A tryptophan stands out on a strand of the target, the scytalone dehydratase-like domain-containing protein from Aureobasidium, in a site that mixes nonpolar, polar and charged side chains. Our starting design is a minibinder of 64 residues and three helices. Every structure and every effect on binding described here is computed, not measured.

The target sequence: MSSISQYESELRQLSWLWAYCYDTKDWEKLHTICSSEFKMFYGELDPHLGDKTVPVEDFIAEMSAKTALGDARLKTQHFLGAVMFEQGEEEGTATGTWQVQGLHRRFKDDGEVVRWNAYNYVQHFYRKDGQGQWKLDGLKPSRPLFMDGKPGDVIGDF

The starting binder: MSDNISGLTDEEALKALRKFMRSDDDDDSFEEDIEYLRATLKAHPDSPEVQALARFFLNAFKLL

Computed backbone of the complex, before any changes:
């Protein structure tokens, strides 16, 4: 078997922690599990979103914003299903294509709860750092297969 | 219906965009949302407010 089978449990743990950090809003822990340069490859959703590699702090600042996951009234669960791991093109890299259900609910001040759920595949990138530790190196979500609701309901008042 | 986005003023486009991106629209597909956002961006290239709002909604899909 290729070298990927030797480290699959580490990769699973990184992706579990990604979902957990998103859902618990633990941005400090998220920073520790990511590479210092992070692939935000959202161009498959739409070309306007693009594919870029950014400092991890910029990725975290975007996700933790009050208009994103940083609003306590927005509660989420990123549920991970099955995965296909593949060895990357560069030494010390790998990918995992995960089944993901992104469940989003906004608890409005008046007691109304609105939701947006998306069901897709998300490619996770992994890279060994200079000390030999695997890190989460990037994300590439596919277009949702299905949705319930719309993201406009959960990201804030309009 | 077919020409309503290209015929809207900037203020009309902002209102339509906020309405369209809510759950109470008839259709609820990712493709319809993305095509609406793309069409809005194309139809109002010189409106900073329309561009910003459409990109705001587009960026929300990063929360998948």
């Amino acid at each position: 078997m290729s070298s990927i089978s030797q480290y699959e449990s580490e990769l699973r743990q990184l992706s579990w922690l990604w979902a957990y950090c998103y859902d618990t809003k633990d941005w400090e822990k998220l920073h520790t599990i990511c590479s210092s340069e992070f692939k935000m490859f959202y161009g498959e959703l739409d070309p306007h979103l693009g594919d870029k590699t950014v400092p991890v702090e910029d990725f975290i600042a975007e996700m933790s914003a009050k208009t994103a996951l940083g609003d306590a009234r927005l509660k989420t669960q990123h549920f991970l299903g099955a995965v296909m791991f593949e060895q990357g093109e560069e030494e010390g890299t790998a990918t995992g294509t995960w089944q993901v259900q992104g469940l989003h609910r906004r608890f409005k001040d008046d007691g109304e709860v609105v939701r947006w759920n998306a069901y897709n595949y998300v490619q996770h990138f992994y890279r060994k750092d200079g000390q030999g530790q695997w890190k989460l190196d990037g994300l590439k979500p596919s277009r949702p297969l299905f949705m319930d609701g719309k993201p406009g309901d959960v990201i804030g008042d309009f | 219906m077919s020409d309503n986005i290209s015929g809207l003023t900037d203020e009309e486009a902002l209102k339509a965009l906020r309405k369209f991106m809510r759950s109470d629209d008839d259709d609820d597909s990712f493709e319809e949302d993305i095509e609406y956002l793309r069409a809005t961006l194309k139809a109002h290239p010189d409106s900073p407010e329309v561009q910003a709002l459409a990109r705001f909604f587009l960026n929300a899909f990063k929360l998948l």

That tryptophan is the target's W116, which meets the binder's F61 and L64. Each mutant makes one replacement in the template, meaning the best binder so far, and is compared with it.

## I34N

The binder's I34, on the second helix, rests against the target's D46. Would the polar side chain of I34N suit this acidic neighbour better?

The mutant scores below the template. N34 does form a hydrogen bond with D46, but that may not repay the loss of nonpolar bulk, and asparagine is a modest helix former.

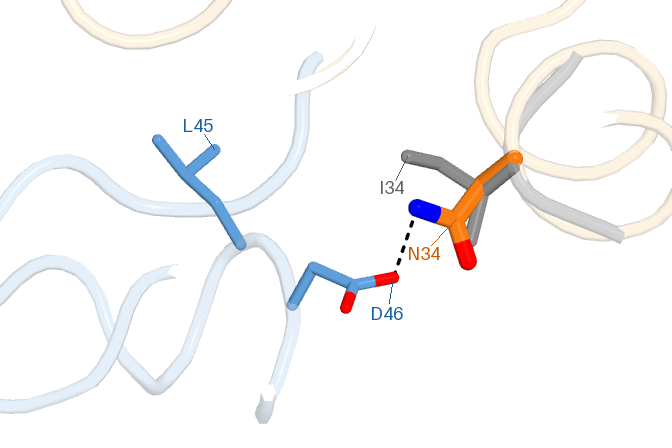
I34N beside the target's L45 and D46, with the old side chain gray, the new one orange and target residues blue. Only one of the repeated predictions is pictured each time, with dashes for its possible hydrogen bonds; a bond that most other predictions lack is treated as absent in the text.

## E31W

On the same helix, E31 only grazes the target's R143. What happens when E31W puts a large aromatic ring there?

The model makes this mutant less likely to bind. W31 engages R143 no more closely, so the replacement probably gives up a favourable charge and leaves a greasy ring with little to cover.

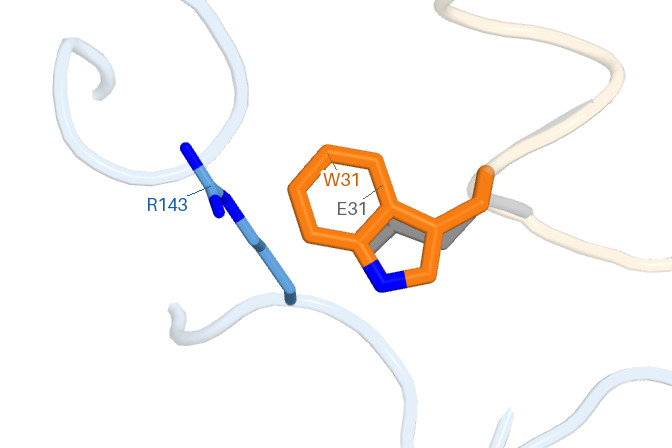
E31W with the target's R143.

## A60T

In the binder's third helix, little A60 lies against the target's P151 and I155. How does the bulkier A60T fare?

It scores about level with the template, which we keep. T60 has the same partners, suggesting room for a slightly larger side chain but no reward for it.

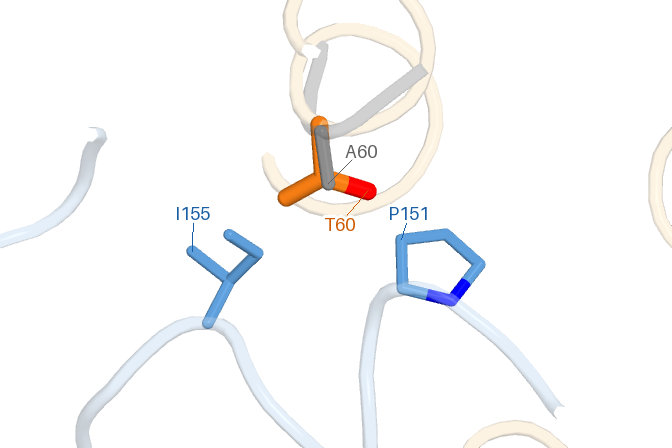
A60T beside the target's P151 and I155.

## M21P

M21, in the binder's first helix, also leans on the target's P151. What should we expect from M21P?

The mutant is expected to be a weaker binder. P21 touches the target's G152 and D153 instead of P151. Proline lacks both methionine's reach and a backbone NH, and either difference could be responsible.

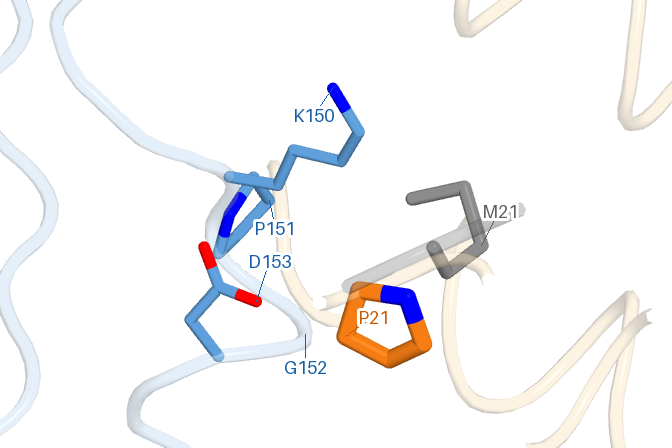
M21P with the target's K150, P151, G152 and D153.

## D33E

D33, on the binder's second helix, forms a salt bridge with the target's K150. Does lengthening the acid with D33E matter?

By the score it hardly does, and the template stays. E33 keeps the salt bridge and also reaches the target's P151. A flexible lysine can presumably meet either acid.

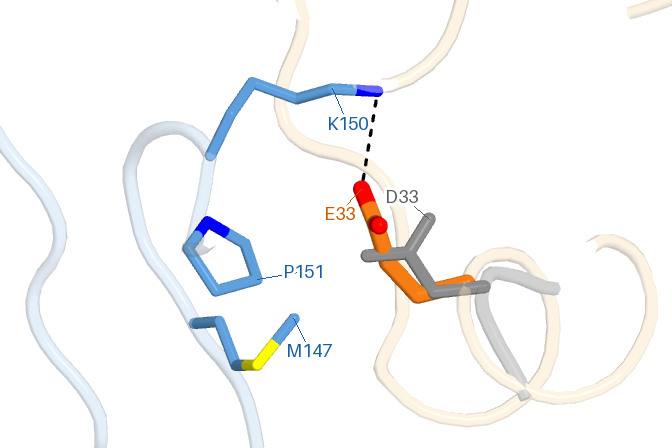
D33E near the target's M147, K150 and P151.

## L64M

The binder's C-terminal L64 sits among the target's L45, W116 and P144. What follows when L64M trades its branched side chain for a longer, unbranched one?

This mutant is superior by the score and becomes the template. M64 retains those neighbours, extends to the target's A118 and N120, and makes a backbone hydrogen bond to the target's H78. Flexible methionine seems to fill the pocket more completely.

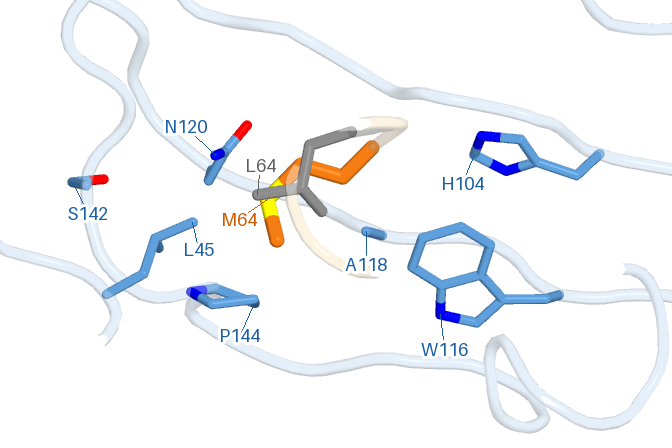
L64M among target residues including L45, W116, A118, N120 and P144.

## L63F

Next door, the binder's L63 contacts the target's M63, A68, L69 and I155, while its backbone bonds to H78 and H104. What does a ring do here, in L63F?

The score is much the same, so leucine stays. F63 lies against the target's L74 and H104, but gives up the M63 contact and the hydrogen bond to H104. The gains and losses may cancel.

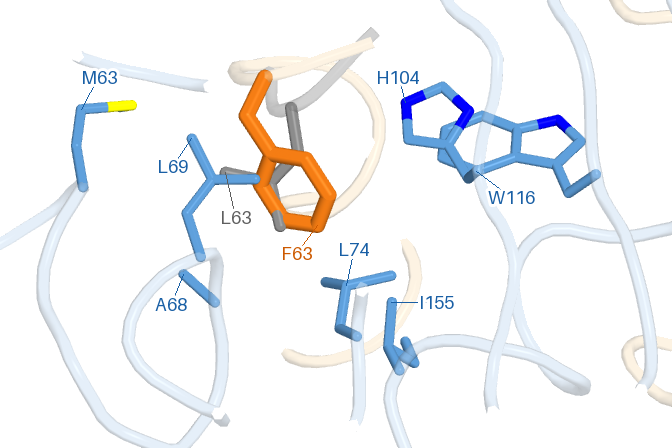
L63F amid target residues including M63, A68, L69, L74 and H104.

## R38N

On the binder's second helix, R38 makes a salt bridge with the target's D46 and lies near the target's R143. Which way does the short, neutral side chain of R38N tip the balance?

The mutant is more likely to bind, by the model, and the template now carries both L64M and R38N. N38 forms hydrogen bonds with the target's D46 and H48. It plausibly keeps a polar hold on this patch while removing the repulsion between the arginines.

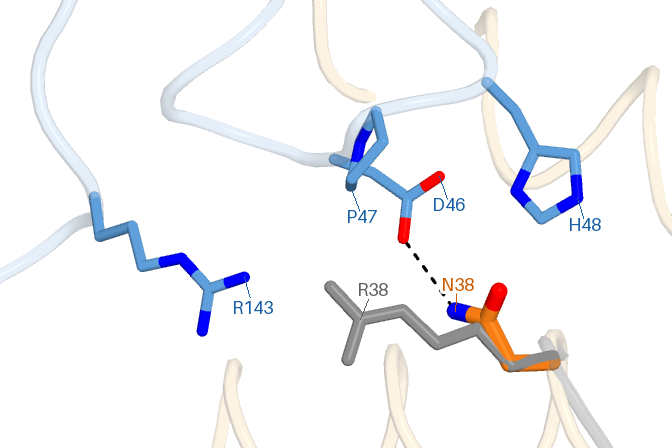
R38N with the target's D46, P47, H48 and R143.

## F56I

F56, in the binder's third helix, covers the target's T67, I155 and G156. How much difference does removing its ring with F56I make?

Very little in the score, and the template is unchanged. I56 leaves those partners for the target's F158, which the binder's R18 and L53 now touch too. This alternative packing may compensate.

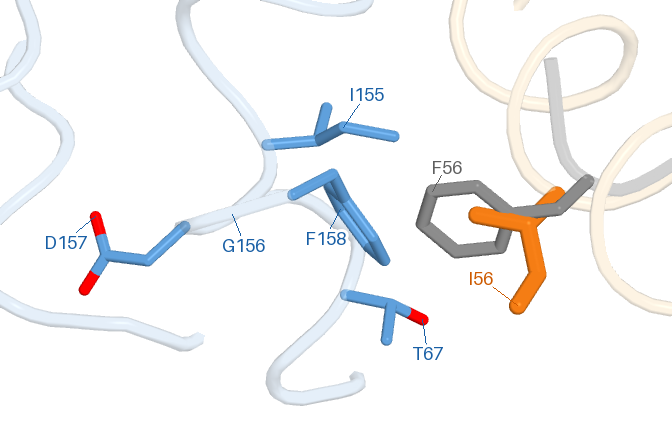
F56I near the target's T67, I155, G156 and F158.

## M1G

The binder's M1 has no lasting contact with the target. Does stripping off its side chain with M1G register?

Mutant and template score alike, and M1 is retained. G1 finds no partner either, as we might expect of a chain end away from the interface.

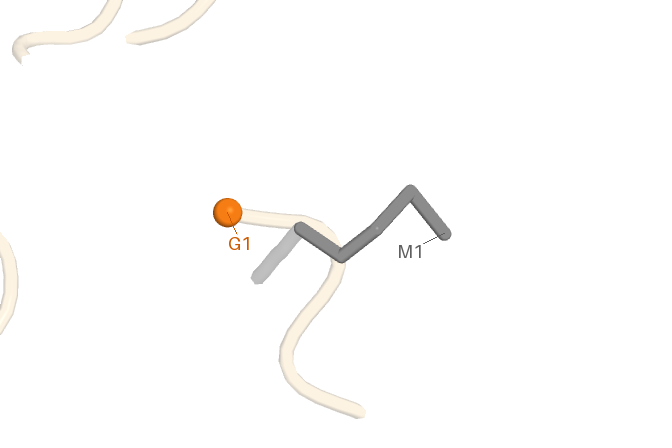
M1G, with no target residue close enough to be drawn.

## F20I

F20, in the binder's first helix, uses its backbone to hydrogen-bond with the target's K150. What comes of changing the side chain with F20I?

Predicted binding is about the same, so the replacement is not kept. I20 makes the same bond, which apparently does not depend on the ring.

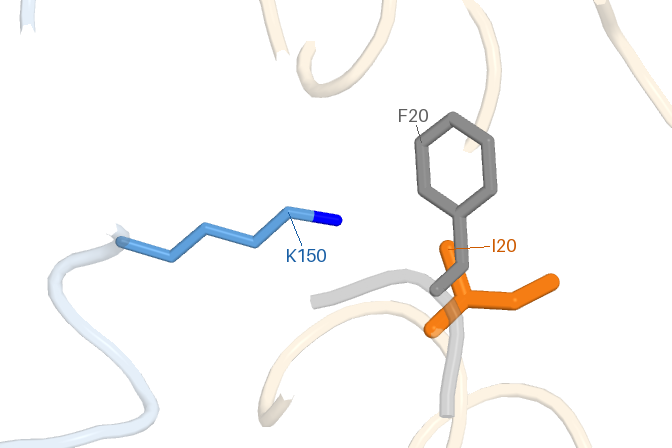
F20I beside the target's K150.

## N59A

From the binder's third helix, N59 brushes the target's L49 and E62. Will N59A, with its helix-friendly alanine, shift the result?

There is no clear shift, and the template stands. A59 is just as loosely associated with those residues, suggesting that the amide contributes little.

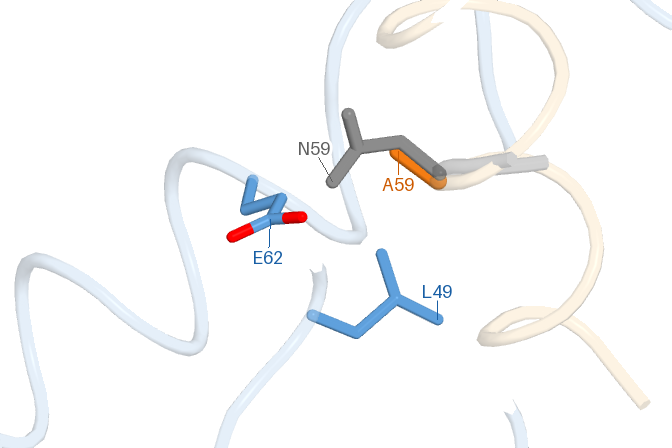
N59A with the target's L49 and E62.

## S23Y

In a binder loop, S23 touches the target's G149 and hydrogen-bonds to its D153 through both backbone and side chain. How is the much larger S23Y received?

It scores roughly even with the template and is set aside. Y23 loses those bonds and merely skims the target's R115, G149, K150 and D153. The contacts do not explain why this costs so little.

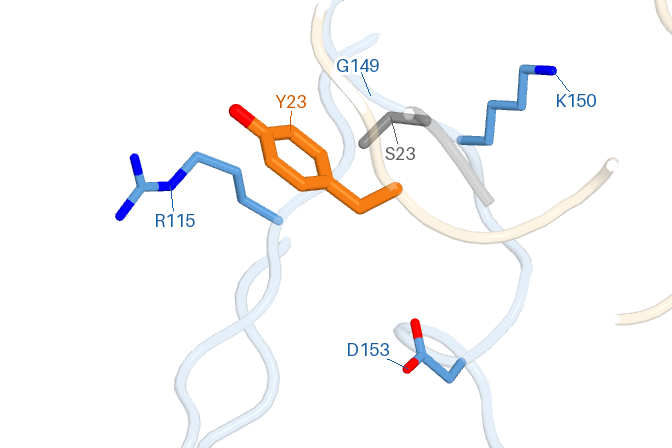
S23Y near the target's R115, G149, K150 and D153.

## F56Y

Return to the binder's F56, lying on the target's T67, I155 and G156. What if F56Y keeps the ring and adds a hydroxyl?

The model finds binding about equally likely, and F56 remains. Y56 touches the target's T67 and F158. Taken with F56I, this suggests a position that accepts several bulky shapes.

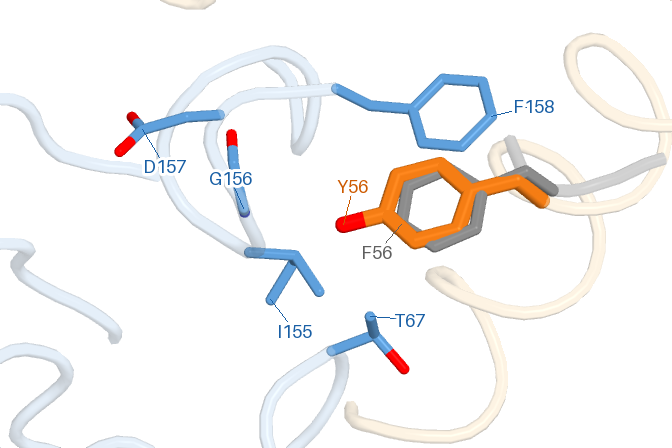
F56Y beside the target's T67, I155, G156 and F158.

## D33P

In the current template, the binder's D33 lies against the target's K150 and pairs with its charge. Where does D33P leave us?

This mutant scores far below the template. P33 touches the target's M147, the salt bridge is gone, and the binder's F30 parts from the target's L45 and R143. Since glutamate is tolerated, the missing charge is a likely cause, but proline may also distort the helix, and this mutant cannot separate the two.

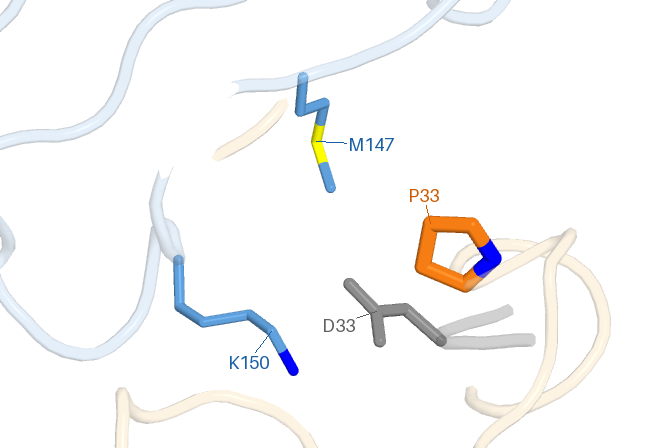
D33P with the target's M147 and K150.

## R22E

The binder's loop residue R22 makes only glancing contact with the target's K150 and D153. What does reversing its charge with R22E bring?

The score hardly moves, and arginine is retained. E22 stays at the fringe of those residues and the target's G152, probably too loosely engaged for its charge to matter much.

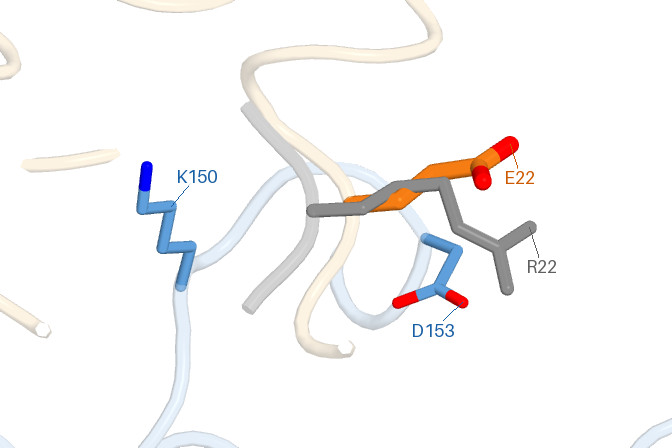
R22E near the target's K150 and D153.

## R18F

R18, on the binder's first helix, has no regular partner on the target. How does an aromatic replacement, R18F, compare?

It is neither superior nor inferior by the score, so the template holds. F18 has no regular partner either, and contacts shift around the binder's M21, R22 and S23 with no apparent net effect.

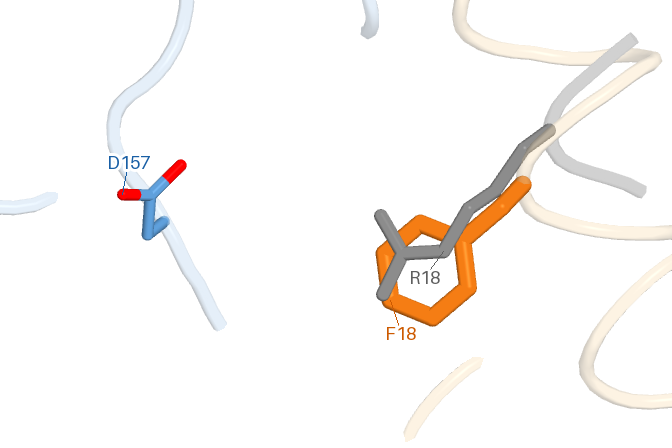
R18F with the target's D157.

## F30L

F30, on the binder's second helix, nestles against the target's L45, R143, P144 and M147. What happens with F30L, which is smaller but still nonpolar?

The mutant is expected to be a much weaker binder and is dropped. L30 keeps the other partners but no longer reaches L45, and the binder's M21 loses its hold on the target's P151 and G152. The broad ring seems to span this patch in a way that leucine cannot.

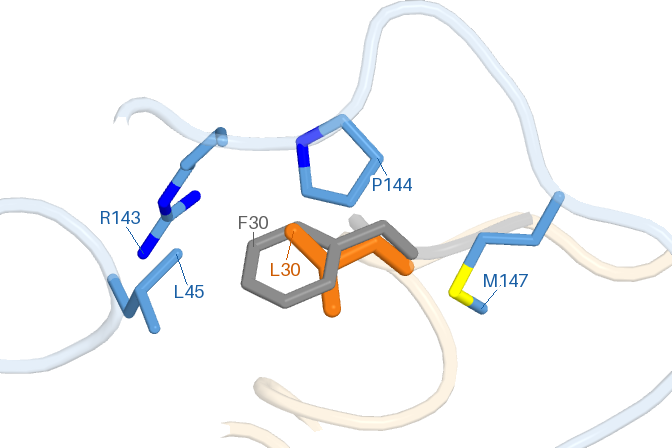
F30L among the target's L45, R143, P144 and M147.

## What this target wants

The best design carries L64M and R38N. It scores above the starting design, and its interface is predicted with confidence.

Its sequence: MSDNISGLTDEEALKALRKFMRSDDDDDSFEEDIEYLNATLKAHPDSPEVQALARFFLNAFKLM

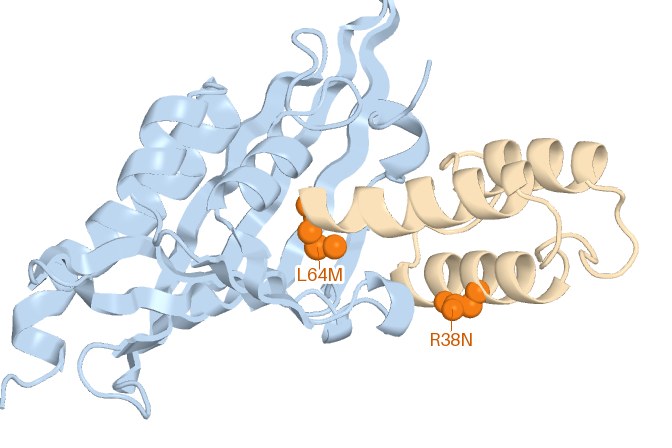
The final complex, with the target pale blue, the binder pale orange and the side chains that differ from the start as orange spheres.

The predictions favor a binder that fills the target's nonpolar patches. At binder position 30 they prefer phenylalanine, spanning the target's L45, R143, P144 and M147. At position 64 they prefer a long, flexible methionine, lying by the target's W116 and reaching A118 and N120. The binder's F61 and L63 add to this packing, although F61 is never varied and position 63 takes phenylalanine about as well.

Around that core, the predictions favor an acid of either length at binder position 33, facing the target's K150, and a neutral asparagine at 38, bonding to the target's D46 and H48 without bringing a positive charge near its R143. Binder positions 1, 18, 20, 22, 23, 56, 59 and 60 tolerate the replacements tried, with no clear gain.

The changes to avoid in the binder, by these predictions, are above all shrinking F30 to leucine and putting proline at 33, followed by proline at 21, asparagine at 34 and tryptophan at 31, where the ring finds almost nothing to touch.